An asparagine in a loop of the target, a bacterial integron gene cassette protein, meets both CDR1 and CDR2 of the starting nanobody. All structures and effects described here come from computation, not from experiment.

Target sequence: MLRKGPYLKKEWCIQVLENALRSEPQEGNRYRFWGPIVELEGRILRVITLEDKVTIHNAFPDRGFKP

Starting nanobody, numbered sequentially along the chain: QVQLVESGGGLVQPGGSLRLSCAASGSIFSKYAYGWYRQAPGKQRELVAHITNRGATYYADSVKGRFTISRDNAKNTVYLQMNSLKPEDTAVYYCNEARRRFSSGPGLVPPEYESWGQGTQVTVSS

Here is the predicted structure of the unmutated complex.
Amino acid sequence: MLRKGPYLKKEWCIQVLENALRSEPQEGNRYRFWGPIVELEGRILRVITLEDKVTIHNAFPDRGFKP
Amino acid sequence: QVQLVESGGGLVQPGGSLRLSCAASGSIFSKYAYGWYRQAPGKQRELVAHITNRGATYYADSVKGRFTISRDNAKNTVYLQMNSLKPEDTAVYYCNEARRRFSSGPGLVPPEYESWGQGTQVTVSS
């Protein structure tokens, strides 16, 4: 399950991974992706994957995102 | 390989409006997100607005409430409606197609391989 509980849907995370506004590597052989979500009224969701850039490790809204 | 052609720029007085267009070809337009960026002389290129394939939008703080990004999947075109223009909006405006540019391996796609059009000049001056 996603860190923010069951109302953060896996399909939203997949949308971010496919249409990311910004993406970059992070520590621990992880990758992070940001994108807006219609269902969250355009709020930015941060999605973190394992090193394969596909397997979702964590996700949460990111109020402080700057591109 | 996607091709992007920006148009609609020009010279306008402060407070004026312009509508930029970005015609895309060479890809399945409805699958991708698009962004408008701008670069003023001596400055880094910055994101202005972004629209996902589902219509979610993001705006830089400096343009919120003044600029509107939209898309027309039937015309393979992304628009940027710019209202209440200010001299600080003067820049070359570019659109770009958002793609996952990572290889399946450990590396990242280098920035120099990003595909950018020639841009369209917007000049806001009295």
């Amino acid at each position: 399950m996603l860190r923010k509980g069951p109302y953060l849907k896996k399909e939203w995370c997949i949308q971010v991974l496919e249409n990311a506004l910004r993406s970059e590597p992070q520590e621990g052989n992880r990758y992070r992706f940001w994108g807006p979500i219609v269902e969250l009224e355009g709020r930015i969701l941060r999605v973190i994957t394992l090193e394969d850039k596909v397997t979702i490790h964590n996700a949460f809204p990111d109020r402080g995102f700057k591109p | 390989q996607v091709q992007l052609v920006e148009s609609g720029g020009g010279l306008v007085q402060p407070g004026g409006s312009l509508r930029l267009s970005c015609a895309a070809s060479g890809s399945i337009f409805s699958k991708y997100a698009y962004g408008w960026y701008r670069q003023a002389p001596g400055k880094q290129r910055e994101l202005v607005a972004h629209i996902t394939n589902r219509g979610a939008t993001y705006y830089a703080d400096s343009v919120k409430g003044r600029f509107t990004i939209s898309r027309d999947n039937a015309k393979n075109t992304v628009y940027l409606q710019m209202n209440s223009l200010k001299p600080e909006d003067t820049a070359v405006y570019y659109c770009n197609e958002a793609r996952r540019r990572f290889s399946s391996g450990p590396g990242l796609v280098p920035p120099e391989y990003e595909s950018w059009g020639q841009g369209t000049q917007v000049t806001v001056s009295s």

That asparagine is the target's N19. Nearby, the binder's CDR2 covers a nonpolar patch around target L21 and P36, while CDR3 reaches toward target K53.

## Step 1

What follows from F to Y at position 102 and P to G at position 106, both in CDR3?

The pair is predicted to be harmful. Binder F102 rested against target S23, F33 and K53, and P106 only grazed that lysine. The variant has no reliable pose, so contacts cannot explain the decline, though glycine may loosen the loop.

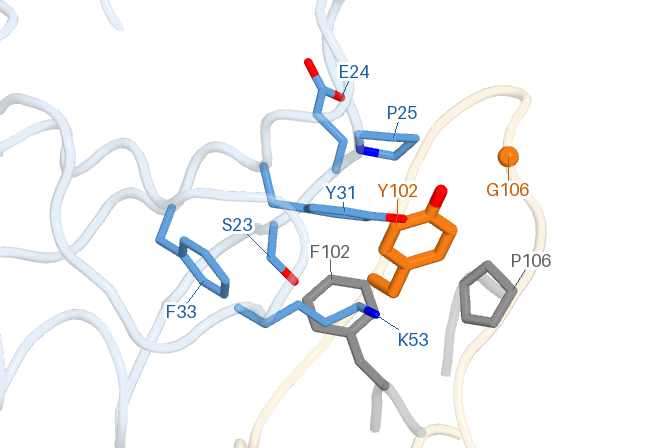
F to Y at 102 and P to G at 106, overlaid on the earlier pose near target S23, F33 and K53, with old side chains gray, new ones orange and target residues blue. Here and below, any dashes link polar atoms that lie close in one sampled model; the text counts only contacts that most of the models share.

## Step 2

How do A to K at position 98 and L to R at position 108 fare in CDR3?

They are computed to be favorable and enter the running best. Where alanine scarcely reached target A20, the longer K98 lies against target L21. Position 108 gives up target P25 and Y31. The pose shifts, bringing binder Y58 onto target P36 and V109 onto target K53, and neither replacement can be credited alone.

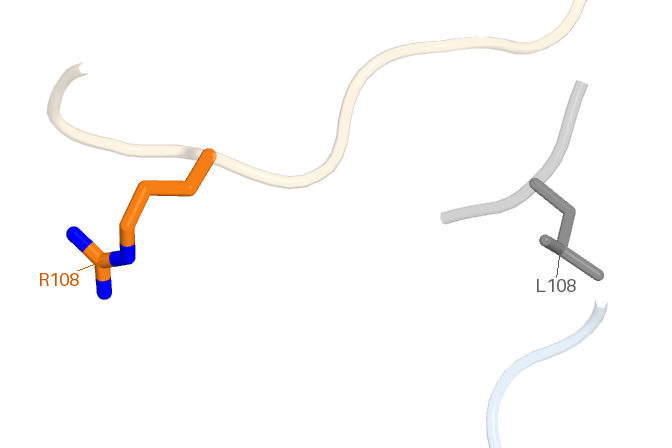
L to R at 108, with the old binder overlaid on the new pose and no target residue near enough to draw.

## Step 3

What about T to I at position 52 in CDR2, with R to F at position 100 in CDR3?

This variant scores below the running best. Binder I52 keeps target N19 and P36 and adds Q15. F100 settles against target E18 and A20, but cannot replace arginine's hydrogen bonds to the backbone of target L17 and K53, a likely cost.

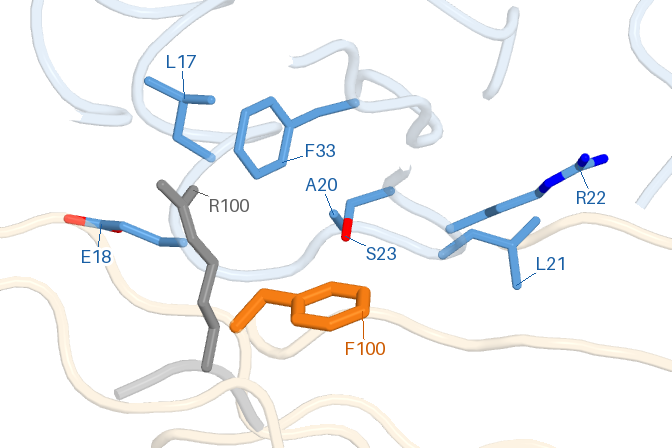
R to F at 100, near target L17, E18, A20 and F33.

## Step 4

What happens with Y to D at position 32 in CDR1 and Y to T at position 58 in CDR2?

Binding is predicted to weaken sharply. Binder position 32 loses only a faint touch on target N19. Y58, however, spanned target L21, P36, I44 and F65, while threonine reaches just L21 and P67, and neighboring contacts lapse too. The small side chain probably leaves this nonpolar patch underfilled.

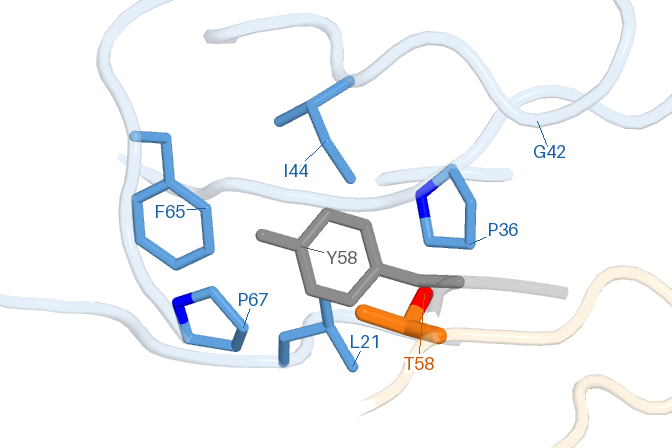
Y to T at 58, facing target L21, P36, I44, F65 and P67.

## Step 5

How does CDR2 respond to N to M at position 53 and Y to S at position 58?

The change is computed to be highly unfavorable. Binder N53 had a backbone hydrogen bond with target N19, and Y58 covered the nonpolar patch. No dependable pose emerges, so blaming the missing ring remains an inference.

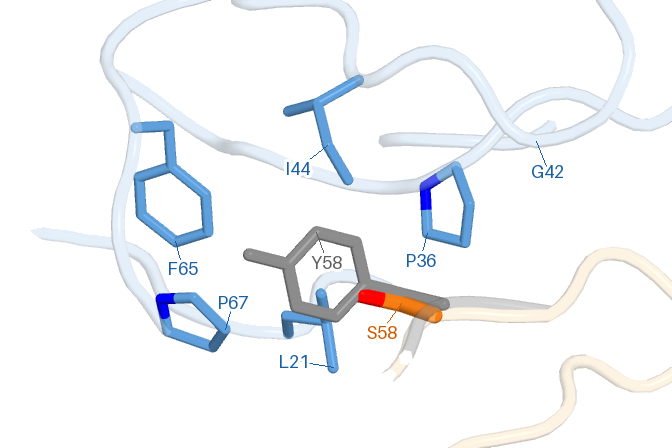
Y to S at 58, facing target L21, P36, I44 and F65.

## Step 6

What comes of F to Y at position 102 with E to D at position 112 in CDR3?

The pair is predicted to be harmless, with no clear gain, and is not kept. Binder F102 touched only target E18 in the current pose, and tyrosine adds I14, L17 and V54. D112 preserves a hydrogen bond to target S23. Binder R100 loses its packing against target K53, perhaps offsetting the additions.

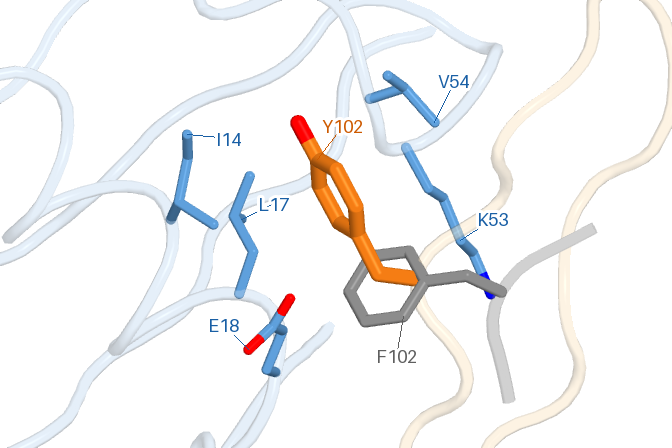
F to Y at 102 near target I14, L17, E18 and V54, with the old binder overlaid on the new pose.

## Step 7

What do A to P at position 33, N to D at position 53 and R to Q at position 54 do in CDR1 and CDR2?

They score about level with the running best, which stands. Binder P33 still sits against target N19, and D53 and H50 each gain a hydrogen bond to that residue. Neutral Q54 keeps target Q15 but forfeits arginine's salt bridges to E11 and E18. Gains and losses may cancel.

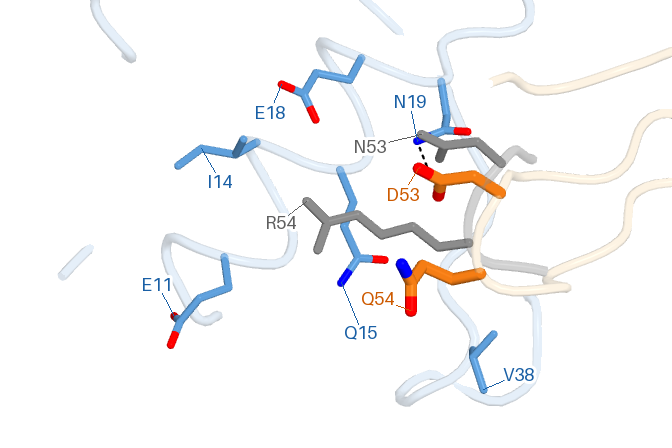
R to Q at 54 and N to D at 53, near target E11, Q15, E18 and N19.

## Step 8

How do N to T at position 53 and Y to Q at position 58 fare?

The variant scores far below the running best. Without a trustworthy pose, the fate of the binder's contacts with target N19 and the nonpolar patch is unknown. Three different polar substitutes for Y58 have now accompanied steep declines, suggesting the ring matters, although none was tested alone.

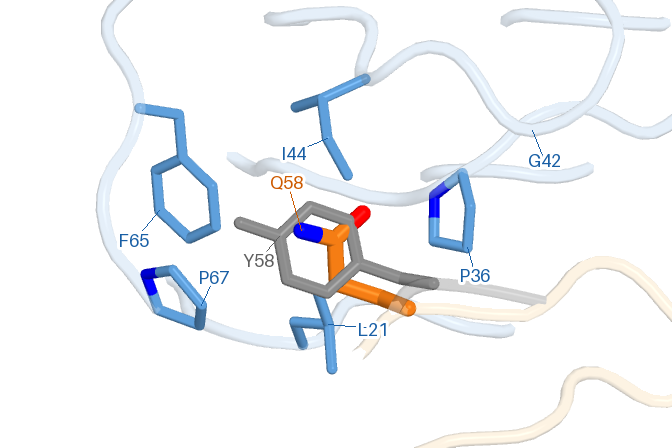
Y to Q at 58, facing target L21, P36, I44 and F65.

## Step 9

What follows from A to V at position 56 in CDR2 and V to Y at position 109 in CDR3?

These replacements are predicted to weaken binding. Binder V56 meets the same target P36, I37 and V38 as alanine, and Y109 keeps target K53 but loses Y31. Binder Y58 also slips off target P36, and R100 stops packing against target K53. The extra bulk may displace neighbors.

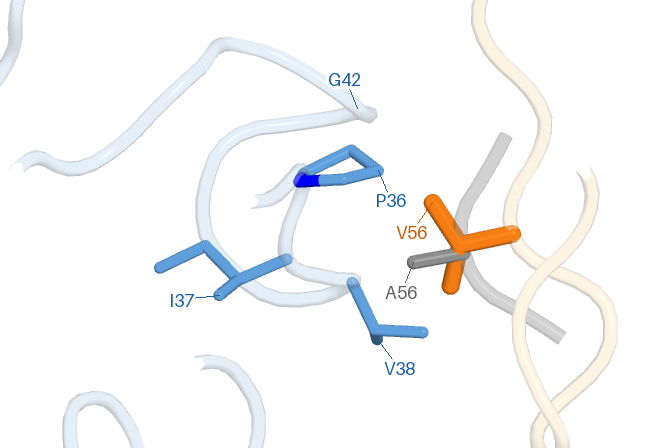
A to V at 56, beside target P36, I37 and V38.

## Step 10

What about A to N at position 33 with R to E at position 100?

The combination is predicted to be very harmful. Binder A33 lay against target N19, and R100 bonded to the backbone of target L17 and K53. The new pose is too uncertain to read, but glutamate cannot donate hydrogen bonds to backbone carbonyls as arginine can.

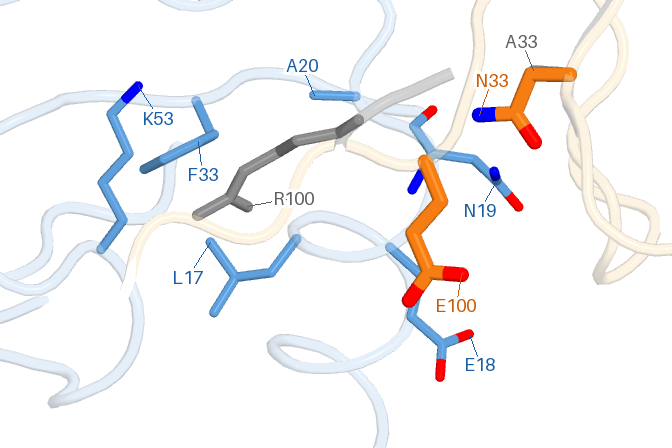
R to E at 100 and A to N at 33, overlaid on the earlier pose near target L17, N19 and K53.

## Step 11

What results from K to Q at position 31, A to T at position 33 and F to Q at position 102?

The trio is computed to be strongly unfavorable. Binder K31 brushed target N19, A33 rested on it, and F102 lay against target E18. No convincing pose remains to show the cause. Since proline was tolerated at binder position 33, polarity there is one suspect, as is the lost ring at 102.

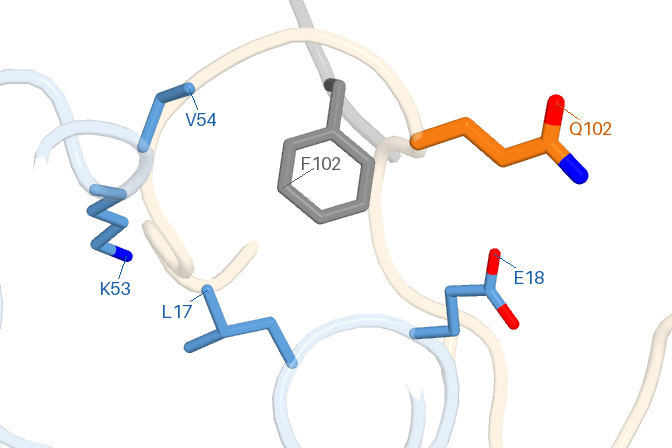
F to Q at 102, overlaid on the earlier pose near target L17, E18, K53 and V54.

## Step 12

How do I to D at position 28 in CDR1, F to Y at position 102 and P to I at position 111 in CDR3 fare?

They are predicted to strengthen binding greatly, and all three join the running best. Binder Y102 still lies against target E18 and now hydrogen-bonds to it, which phenylalanine's ring cannot do. Positions 28 and 111 make no lasting target contact before or after. Because tyrosine brought no gain in step 6, these partners may contribute indirectly, and contacts leave the size of the improvement unexplained.

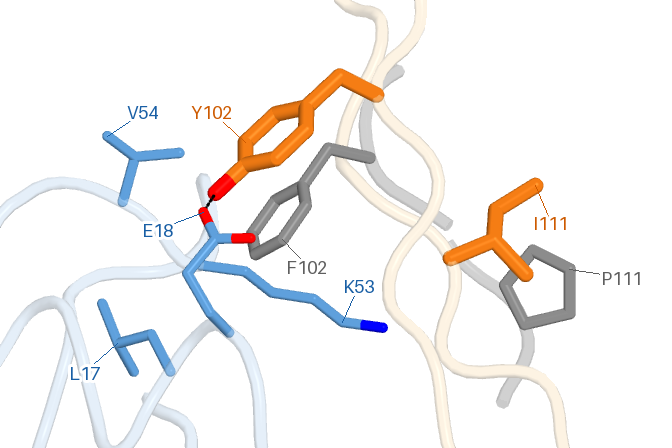
F to Y at 102 and P to I at 111, with target L17, E18, K53 and V54.

## Step 13

What happens in CDR3 with P to G at position 106 and P to V at position 110?

The result scores well below the running best. Binder position 106 stays clear of the target either way. P110 had a backbone hydrogen bond with target K53 and lay against K53 and V54, whereas valine keeps only the K53 packing. Proline's rigidity may hold the backbone in place for that bond.

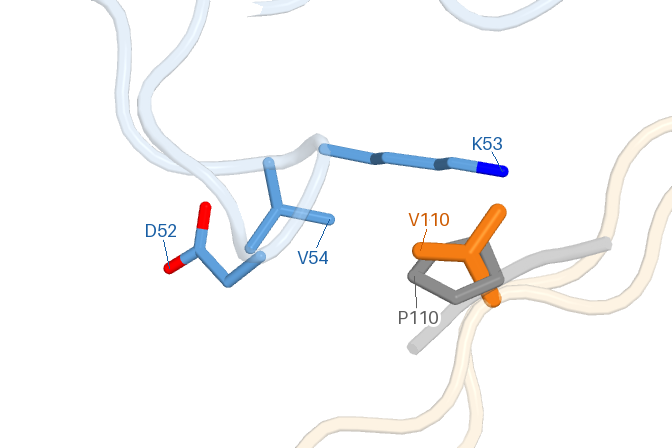
P to V at 110, beside target D52, K53 and V54.

## Step 14

And V to A at position 109 with P to V at position 110?

This pair is computed to be markedly unfavorable. The shorter binder A109 loses target D52, and V110 again loses the backbone bond and target V54. Binder E112 trades its salt bridge with target K53 for a hydrogen bond to S23. The repeated losses point toward P110 without isolating it.

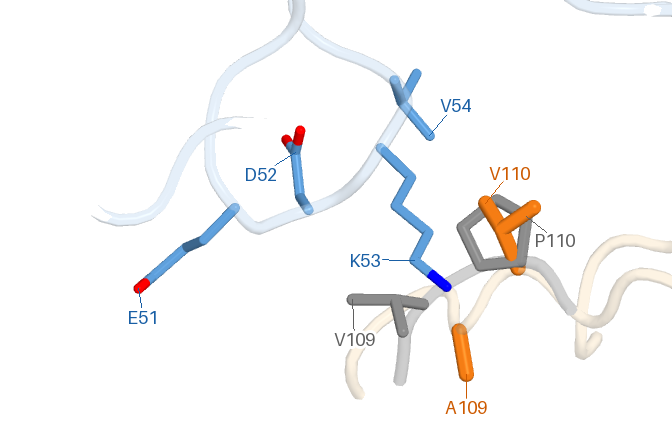
P to V at 110 and V to A at 109, beside target D52, K53 and V54.

## Step 15

What comes of K to M at position 31 in CDR1 and H to N at position 50 in CDR2?

Much weaker binding is predicted. Binder position 31 loses only a marginal touch on target N19. H50 bridged target L21 and P36, but asparagine reaches only L21. Despite some new contacts elsewhere, binder L47 leaves target L21, A56 leaves I37, and R100 loses its bond to L17. Histidine's ring may help seat the whole interface.

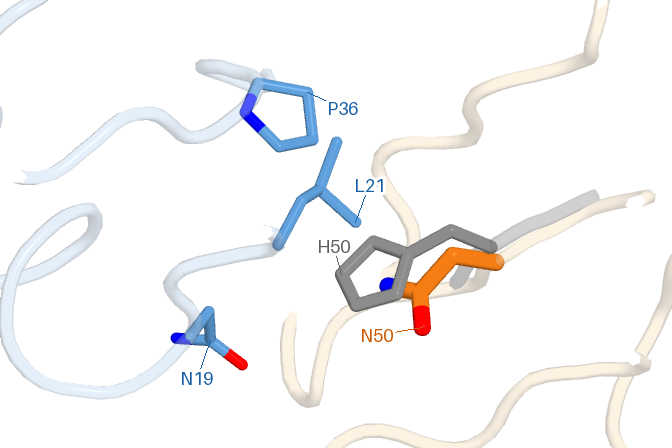
H to N at 50, near target N19, L21 and P36.

## Step 16

How do R to K at position 100 and E to L at position 112 fare in CDR3?

They are predicted to be highly harmful. Binder K100 forms a salt bridge with target E18 but abandons the backbone of target L17 and K53. L112 touches target R22 and cannot keep glutamate's salt bridge to K53. Positive charge alone seems not to substitute for arginine's forked hydrogen-bonding group, though the two losses cannot be separated.

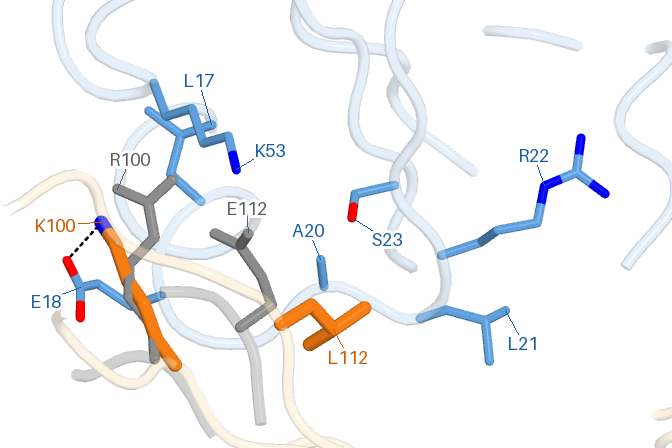
R to K at 100 and E to L at 112, near target L17, E18, R22 and K53.

## What the target wants

The best design overall comes from step 12 and includes the step 2 replacements. It scores far above the start, with a confidently predicted interface.

Final sequence: QVQLVESGGGLVQPGGSLRLSCAASGSDFSKYAYGWYRQAPGKQRELVAHITNRGATYYADSVKGRFTISRDNAKNTVYLQMNSLKPEDTAVYYCNEKRRRYSSGPGRVPIEYESWGQGTQVTVSS

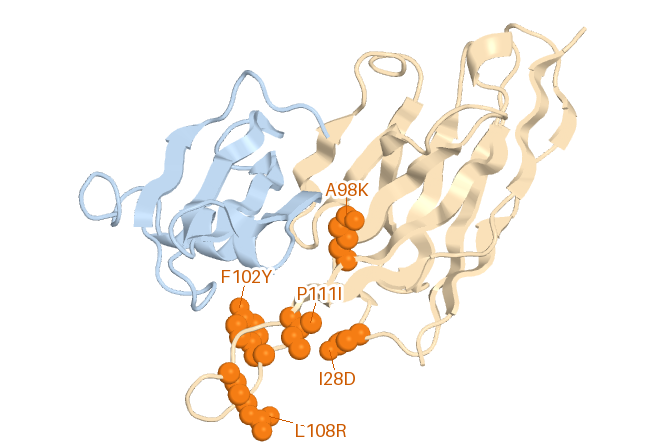
The final complex, with the target pale blue, the binder pale orange and side chains that differ from the start as orange spheres.

The predictions favor rings over the target's nonpolar patch: binder Y58 across L21, P36, I44, F65 and P67, and H50 across L21 and P36. Framework L47, the long K98 and the small A56 complete that cover. Around target N19, they favor a compact nonpolar residue at binder position 33 and asparagine, or possibly aspartate, at 53.

In CDR3, they favor R100 for the backbone of target L17 and K53, Y102 for target E18, V109 for target D52, and P110 and an acidic residue at 112 for target K53.

Since every replacement came with others, the warnings are inferences: avoid removing the rings at binder positions 50 and 58, replacing R100 or P110, adding bulk at 56 and 109 together, or loosening CDR3 with glycine at 106.